# Substitutions in a minibinder against chloroplast IF-1

The target, chloroplastic translation initiation factor IF-1 from flowering plants (Mesangiospermae): MKEQKWTHEGLITESLPNGMFRVRLDNEDLILGYVSGKIRRSFIRILPGDRVKIEVSRYDSTRGRIIYRLRNKDSKD

The starting binder, 68 residues long: GKSEREAERENEIALDEADDFWDRADRRAREGLESPQDKITFFRLYNNVYDTSKELNRVRAAAAAAAQ

Structure prediction before any mutation:
């Protein structure tokens, strides 16, 4: 985990029609992310409201790559 | 204009190229091998993802309008 200082958790706030997403990080930053090939090839669907892990670019902190969809194991009862 | 199938293929290629570069860039950074070219390449590939995604969205919207 120490090697992934550029990885953050966030919430998908908007699905763009073309496989891009807006992600609000837990620190409230908004970034634009594309879905990594790992997720695309796993046929995992990303929807507004999903929590994700996203890698933020070393070169532009407003751009990222979504690498995991976090499981819906936290239910709100 | 560009067919929907063609736009989809271009977008998928752009995504794969960006994804491959992202993995290599992470490895290069951990190994201390980053170069100024890496930043240039990142923006070129990421912008191409954005551009092909916009074009795909435009083509799909045009196709949907024509189908109505």
């Amino acid at each position: 985990m120490k090697e992934q200082k550029w990885t953050h958790e966030g919430l998908i706030t908007e699905s763009l029609p073309n496989g891009m997403f807006r992600v609000r990080l837990d620190n409230e930053d908004l970034i634009l992310g594309y879905v990594s090939g790992k997720i695309r090839r796993s046929f995992i669907r990303i929807l507004p409201g999903d929590r994700v892990k996203i890698e933020v670019s070393r070169y532009d902190s407003t751009r990222g790559r979504i690498i995991y969809r976090l499981r819906n194991k936290d239910s709100k009862d | 204009g560009k067919s929907e199938r063609e736009a989809e293929r271009e977008n998928e290629i752009a995504l794969d190229e960006a994804d491959d570069f992202w993995d290599r860039a992470d490895r290069r950074a951990r190994e201390g091998l980053e170069s100024p070219q890496d930043k240039i390449t990142f923006f070129r590939l990421y912008n191409n993802v954005y551009d092909t995604s916009k074009e795909l969205n435009r083509v799909r919207a045009a196709a949907a309008a024509a189908a109505q």

The target's site is largely a surface of strands, carrying Met20, Leu32, Tyr34, Arg63 and Arg65. Around it lie a helix with Arg40 and Arg41 and loops with Asn18, Arg58 and Tyr59. The binder lays two helices across this surface.

All structures and binding effects here are predicted by computation, not measured in a laboratory. Each mutant is compared with the baseline, the best design so far, and every substitution is in the binder.

## p.Tyr50Ile

One would expect this mutant to bind about as tightly as the starting design. On helix 2, Tyr50 rests against target Met20 and Leu32, while isoleucine keeps only Leu32. A smaller hydrophobic group seems sufficient. The baseline stays.

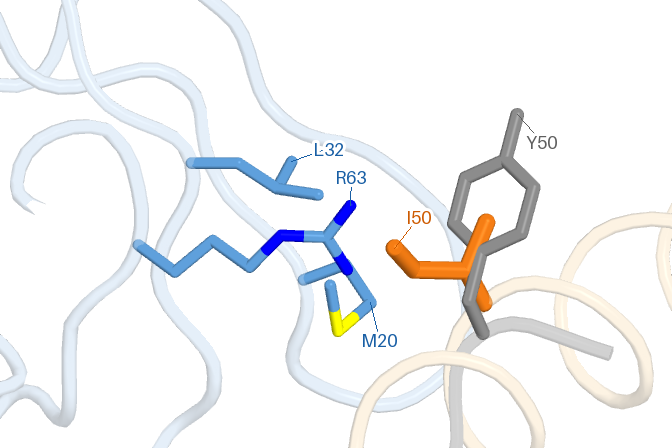
p.Tyr50Ile beside target Met20, Leu32 and Arg63, with the old side chain gray, the new one orange and target residues blue. The close-ups each come from a single predicted structure, whose polar contacts are dashed; some don't hold up in repeat predictions, and the text doesn't count them.

## p.Phe43Asn

Consider p.Phe43Asn, which is predicted to improve binding. Phe43, on helix 2, lies against target Asp60; asparagine only brushes target Arg63, and binder Tyr46 gains contact with target Gly64. A small polar group may suit these charged surroundings better than a greasy ring. This mutant becomes the baseline.

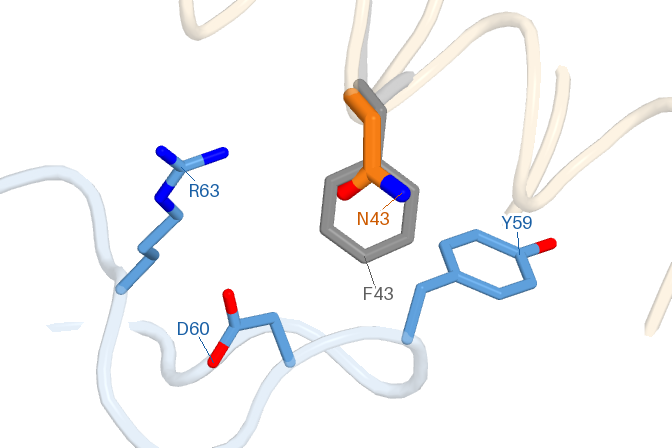
p.Phe43Asn with target Tyr59, Asp60 and Arg63.

## p.Asn47Asp

This mutant's modelled binding parallels the baseline's. On helix 2, a hydrogen bond to target Arg63 becomes a salt bridge. The added attraction may be offset by the cost of stripping water from the charges. Asn47 stays.

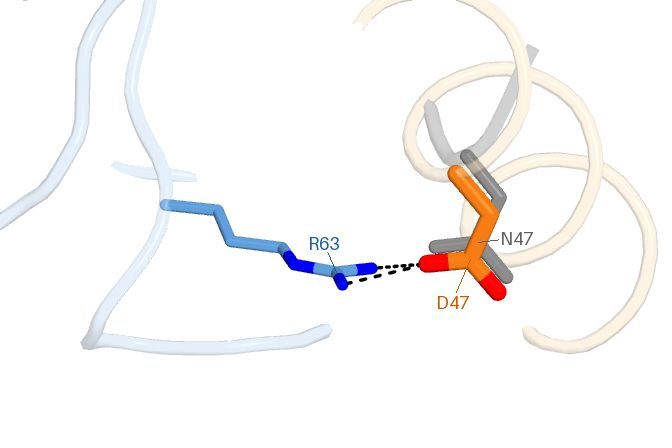
p.Asn47Asp with target Arg63.

## p.Asn11His + p.Trp22Phe + p.Tyr50Ile

The predicted effect of this combination on binding is positive. On helix 1, His11 hydrogen-bonds to the backbone of target Asn18, where asparagine had no steady partner. Phe22 keeps most of tryptophan's contacts, trading target Val56 for Tyr34, and Ile50 again touches Leu32 without Met20. Binder Phe21 and Glu34 also engage target Tyr59. No single substitution can take the credit, and all three enter the baseline.

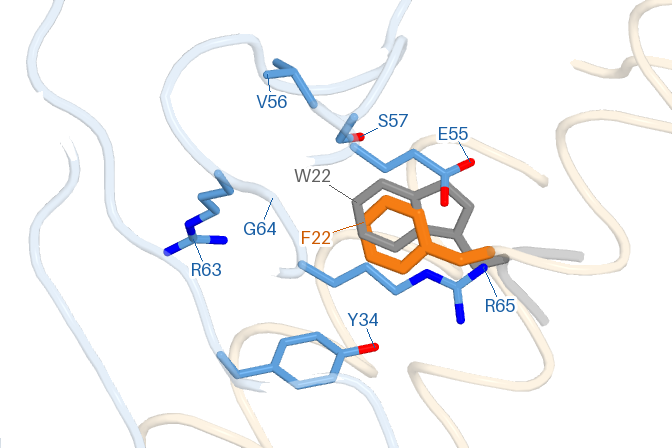
p.Trp22Phe amid target Tyr34, Glu55, Val56, Ser57 and Arg65.

## p.Glu12Met + p.Leu15Glu + p.Leu56Glu

One would expect this mutant to bind more weakly. On helix 1, the salt bridge to target Arg40 moves from position 12 to Glu15, which still touches target Tyr34. On helix 2, Glu56 largely loses leucine's contact with target Asn18. Binder His11 and Arg60 lose their hydrogen bonds to Asn18, and binder Asp19 its bridge to Arg40. The cause cannot be isolated, and the set is dropped.

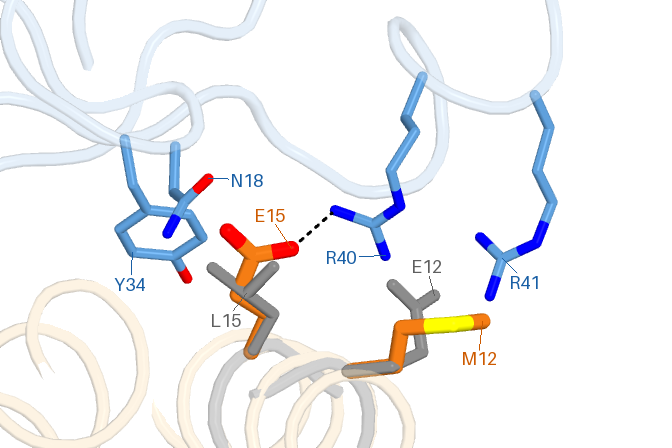
p.Leu15Glu and p.Glu12Met with target Asn18, Tyr34, Arg40 and Arg41.

## p.Asp26Asn + p.Ile50Glu + p.Ala63Val

Consider this trio, which tends to leave computed binding alone. Asn26, on helix 1, hydrogen-bonds to target Glu55 and Arg58, which aspartate only grazed. Glu50 keeps target Leu32 and adds a salt bridge to Arg63. Binder position 63 has no steady contact either way. Extra polar links bring no net gain, so the baseline stands.

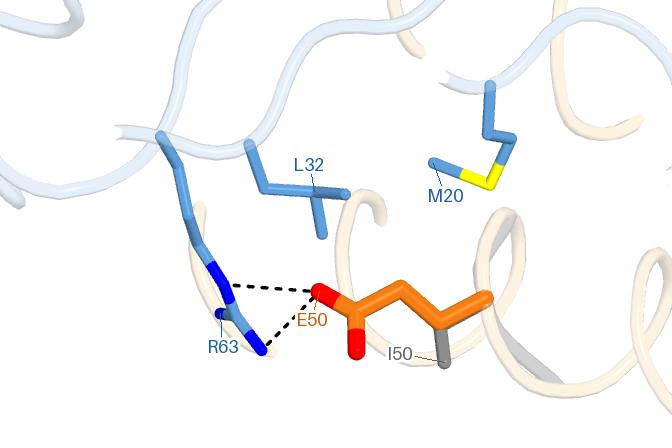
p.Ile50Glu with target Met20, Leu32 and Arg63.

## p.Leu15Tyr

This mutant is predicted to underperform the baseline. Leu15 nestles against target Tyr34 and Arg40. Tyrosine keeps both, reaches target Val35 and hydrogen-bonds to the backbone of target Gly19, but binder Asp19 loses its bridge to Arg40. The ring may crowd this region. Leucine stays.

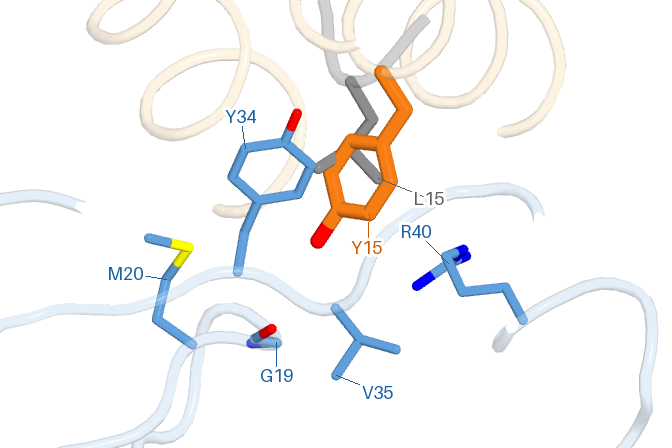
p.Leu15Tyr with target Gly19, Tyr34, Val35 and Arg40.

## p.Glu12Asp + p.Phe21Leu + p.Arg60Val

The computed effect on binding is negative. Asp12 preserves the salt bridge to target Arg40, although binder Asp19 loses its own. Leu21 gives up the contact with target Tyr59, which binder Ala25 now touches, and Val60 cannot make arginine's hydrogen bond to target Asn18. Any of these losses could contribute, and none of the substitutions is kept.

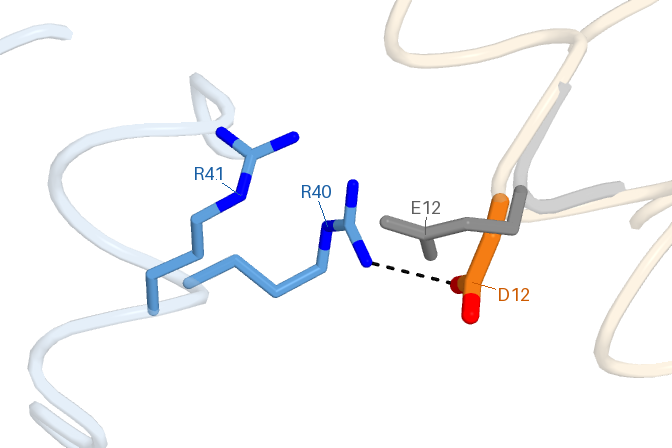
p.Glu12Asp with target Arg40 and Arg41.

## p.Tyr46Gln

One would expect much weaker binding from this mutant. Tyr46, on helix 2, fits against target Leu32, Tyr34, Arg63 and Gly64, hydrogen-bonding to the backbones of Leu32 and Gly64. Glutamine merely skims Tyr34 and Arg63, and binder Asn47 and Val49 also lose contacts. The site apparently needs a broad ring with a well-placed polar tip. Tyrosine stays.

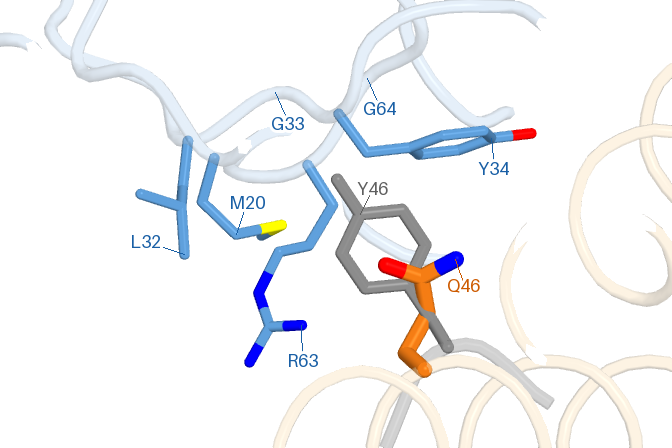
p.Tyr46Gln with target Leu32, Tyr34, Arg63 and Gly64.

## p.Phe42Tyr

Consider p.Phe42Tyr, which sharply worsens modelled binding. Phe42, on helix 2, sits among target Ser57, Tyr59 and Arg63. Tyrosine adds a hydrogen bond to Ser57 but loses Arg63, and the bridge from binder Asp19 to target Arg40 disappears. Perhaps the hydroxyl fits only if the ring shifts. Phenylalanine stays.

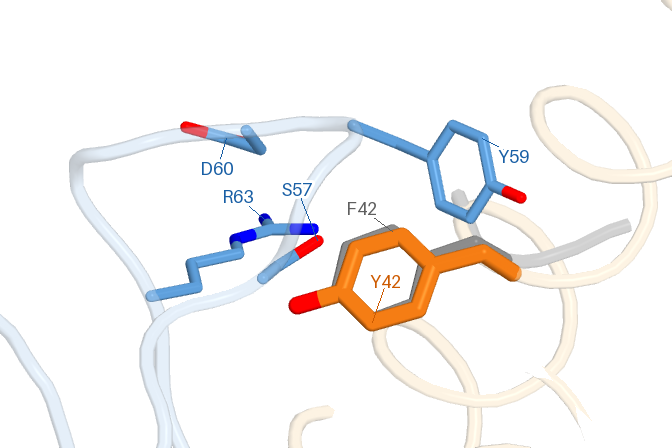
p.Phe42Tyr with target Ser57, Tyr59 and Arg63.

## p.Leu15Trp

This mutant's predicted binding falls short of the baseline's. Tryptophan retains leucine's contacts with target Tyr34 and Arg40 and hydrogen-bonds to the backbone of target Val35. However, binder Asp19 parts from Arg40, and binder Val49 from target Met20. As with tyrosine, bulk seems to cost more than a hydrogen bond repays, and Leu15 remains.

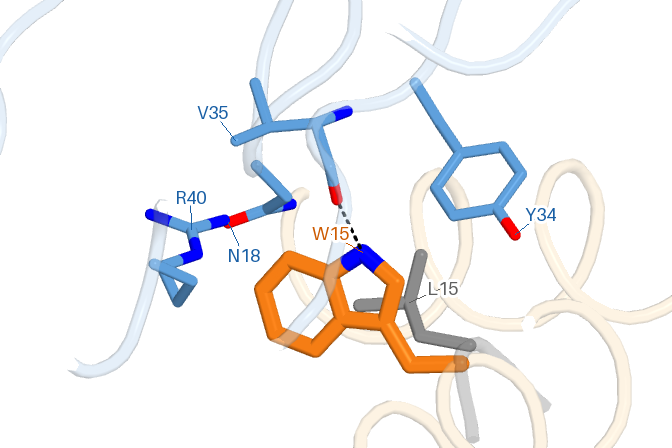
p.Leu15Trp with target Tyr34, Val35 and Arg40.

## p.Ala18Trp

The predicted effect on binding is strongly negative. Ala18, on helix 1, lies against target Tyr34, whereas tryptophan finds no steady contact. Binder Asp19 loses its hydrogen bonds to Tyr34, and His11 its bond to target Asn18. There is probably too little room for the ring. Alanine stays.

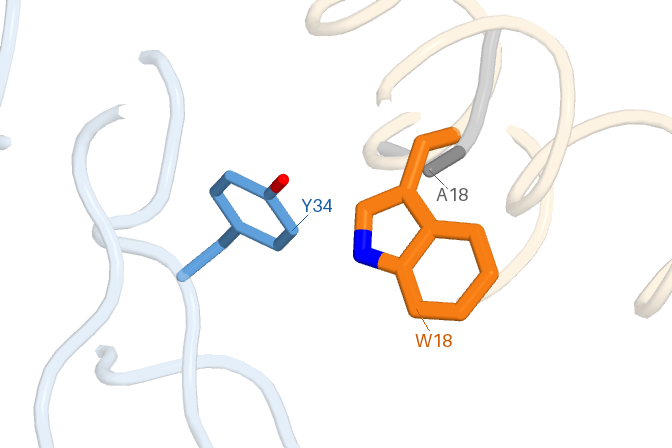
p.Ala18Trp with target Tyr34.

## p.Asp19Trp

One would expect this mutant to bind far more weakly. From helix 1, Asp19 hydrogen-bonds to target Tyr34 and the Gly37 backbone and forms salt bridges with Arg40 and Arg65. Tryptophan leans on target Tyr34, Val35, Ser36 and Arg65 but makes none of those bonds. A compact acid appears better suited to this basic spot, and Asp19 stays.

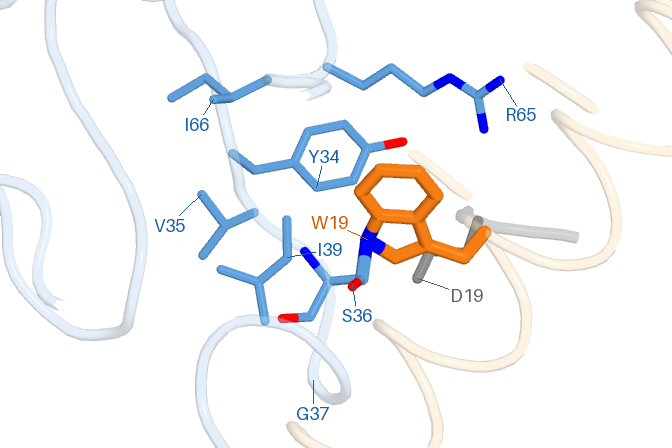
p.Asp19Trp with target Tyr34, Val35, Ser36, Gly37 and Arg65.

## p.Ala29Gln

Consider p.Ala29Gln, which leaves predicted binding about the same. On helix 1, alanine scarcely reaches target Arg58, while glutamine lies along it and forms a hydrogen bond. Such a peripheral bond probably gains little over bonds to water. The baseline is unchanged.

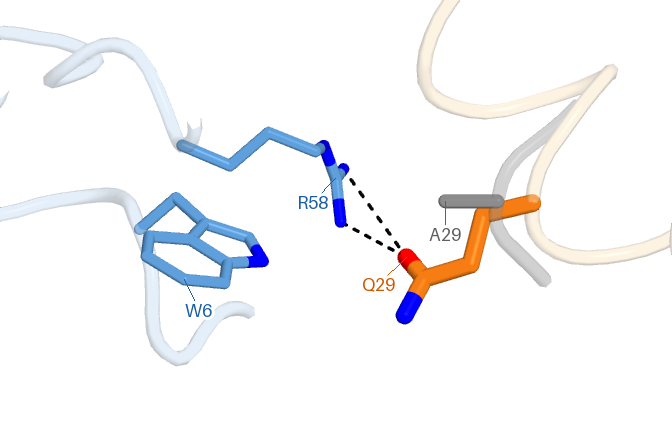
p.Ala29Gln with target Trp6 and Arg58.

## p.Phe22Trp

This reversion's computed binding matches the baseline's. Tryptophan keeps phenylalanine's contacts with target Tyr34, Glu55, Ser57, Gly64 and Arg65 and adds Val56, so either ring seems to serve. Binder Phe21 leaves target Tyr59, and binder Asp19 leaves target Arg40, which suggests that losing this bridge cannot alone explain the weaker mutants. Phe22 stays.

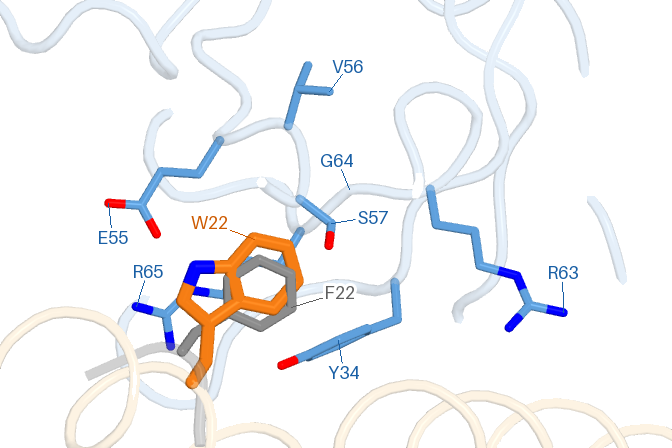
p.Phe22Trp amid target Tyr34, Glu55, Val56, Ser57 and Arg65.

## p.Asp19Tyr

The modelled effect on binding is strongly negative. The mutant has no reliably predicted placement on the target, so its contacts cannot be interpreted. Like tryptophan, tyrosine is bulky and lacks the charge that pairs with target Arg40 and Arg65, a plausible cause. Aspartate is retained.

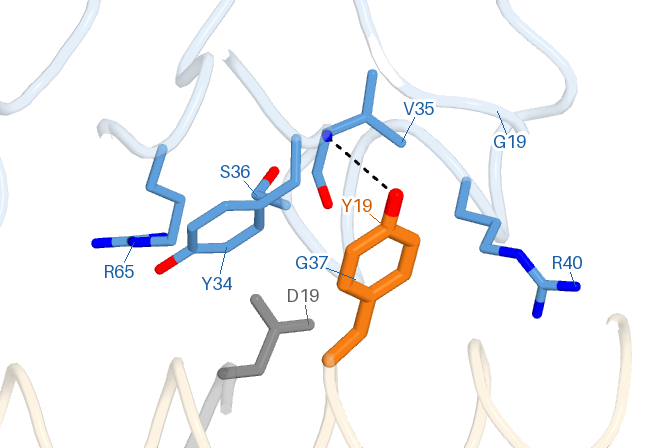
p.Asp19Tyr with target Tyr34, Gly37, Arg40 and Arg65.

## p.Ser53Asn

One would expect this mutant to bind about as tightly as the baseline. On helix 2, both serine and asparagine hydrogen-bond to target Pro17 and Asn18, and asparagine also touches Met20. Binder Asn57 and Arg60 gain contacts with Asn18 while His11 loses its bond there, so the changes may cancel. Serine stays.

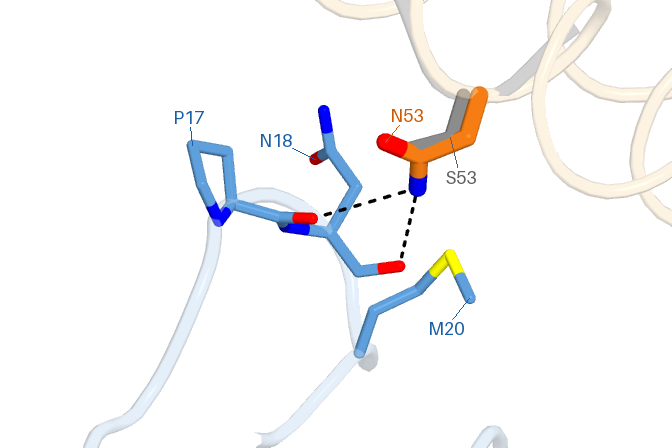
p.Ser53Asn with target Pro17, Asn18 and Met20.

## p.Ala25Gly

Consider p.Ala25Gly, which is predicted to worsen binding. Alanine only grazes target Tyr59 and glycine only Arg58, while binder Asp19 loses its bridge to target Arg40. These contacts explain little; glycine's flexibility may instead loosen helix 1. Alanine stays.

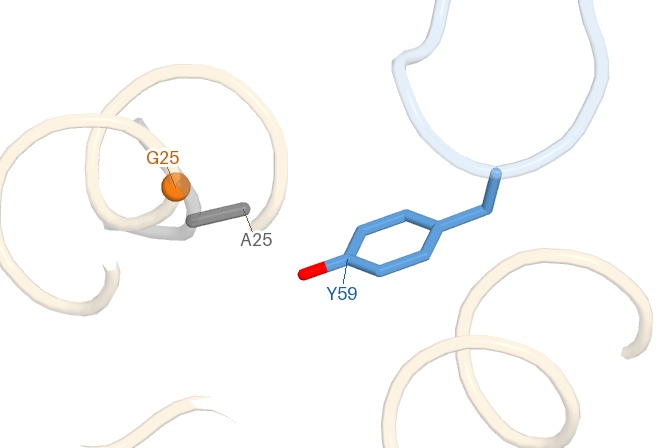
p.Ala25Gly with target Tyr59.

## The final design

The best design carries p.Asn11His + p.Trp22Phe + p.Phe43Asn + p.Tyr50Ile. It is predicted to bind far better than the starting design, with a confidently modelled interface.

Its sequence: GKSEREAEREHEIALDEADDFFDRADRRAREGLESPQDKITFNRLYNNVIDTSKELNRVRAAAAAAAQ

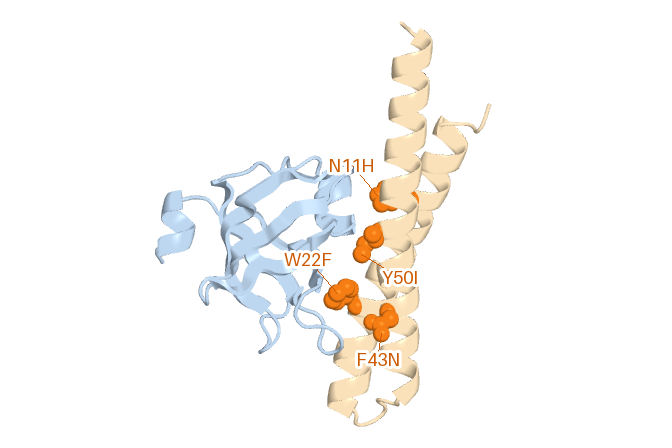
The final complex, with the target pale blue, the binder pale orange and side chains that differ from the start as orange spheres.

## What this target wants

The predictions favor an interface carried by binder Asp19, Phe42 and Tyr46. Position 19 wants a compact acid between target Arg40 and Arg65. Position 42 wants a ring without a hydroxyl beside target Tyr59, and position 46 a tyrosine whose hydroxyl can reach the target's backbone.

Near target Tyr34, the predictions favor alanine at binder position 18, leucine at 15 and either phenylalanine or tryptophan at 22. Position 43 does better with small, polar asparagine than with phenylalanine. Positions 29, 47, 50 and 53 tolerate the alternatives tried, though their added polar contacts bring no clear gain.

The predictions argue against large rings at 15, 18 or 19, a hydroxyl at 42, loss of the ring at 46 and glycine at 25.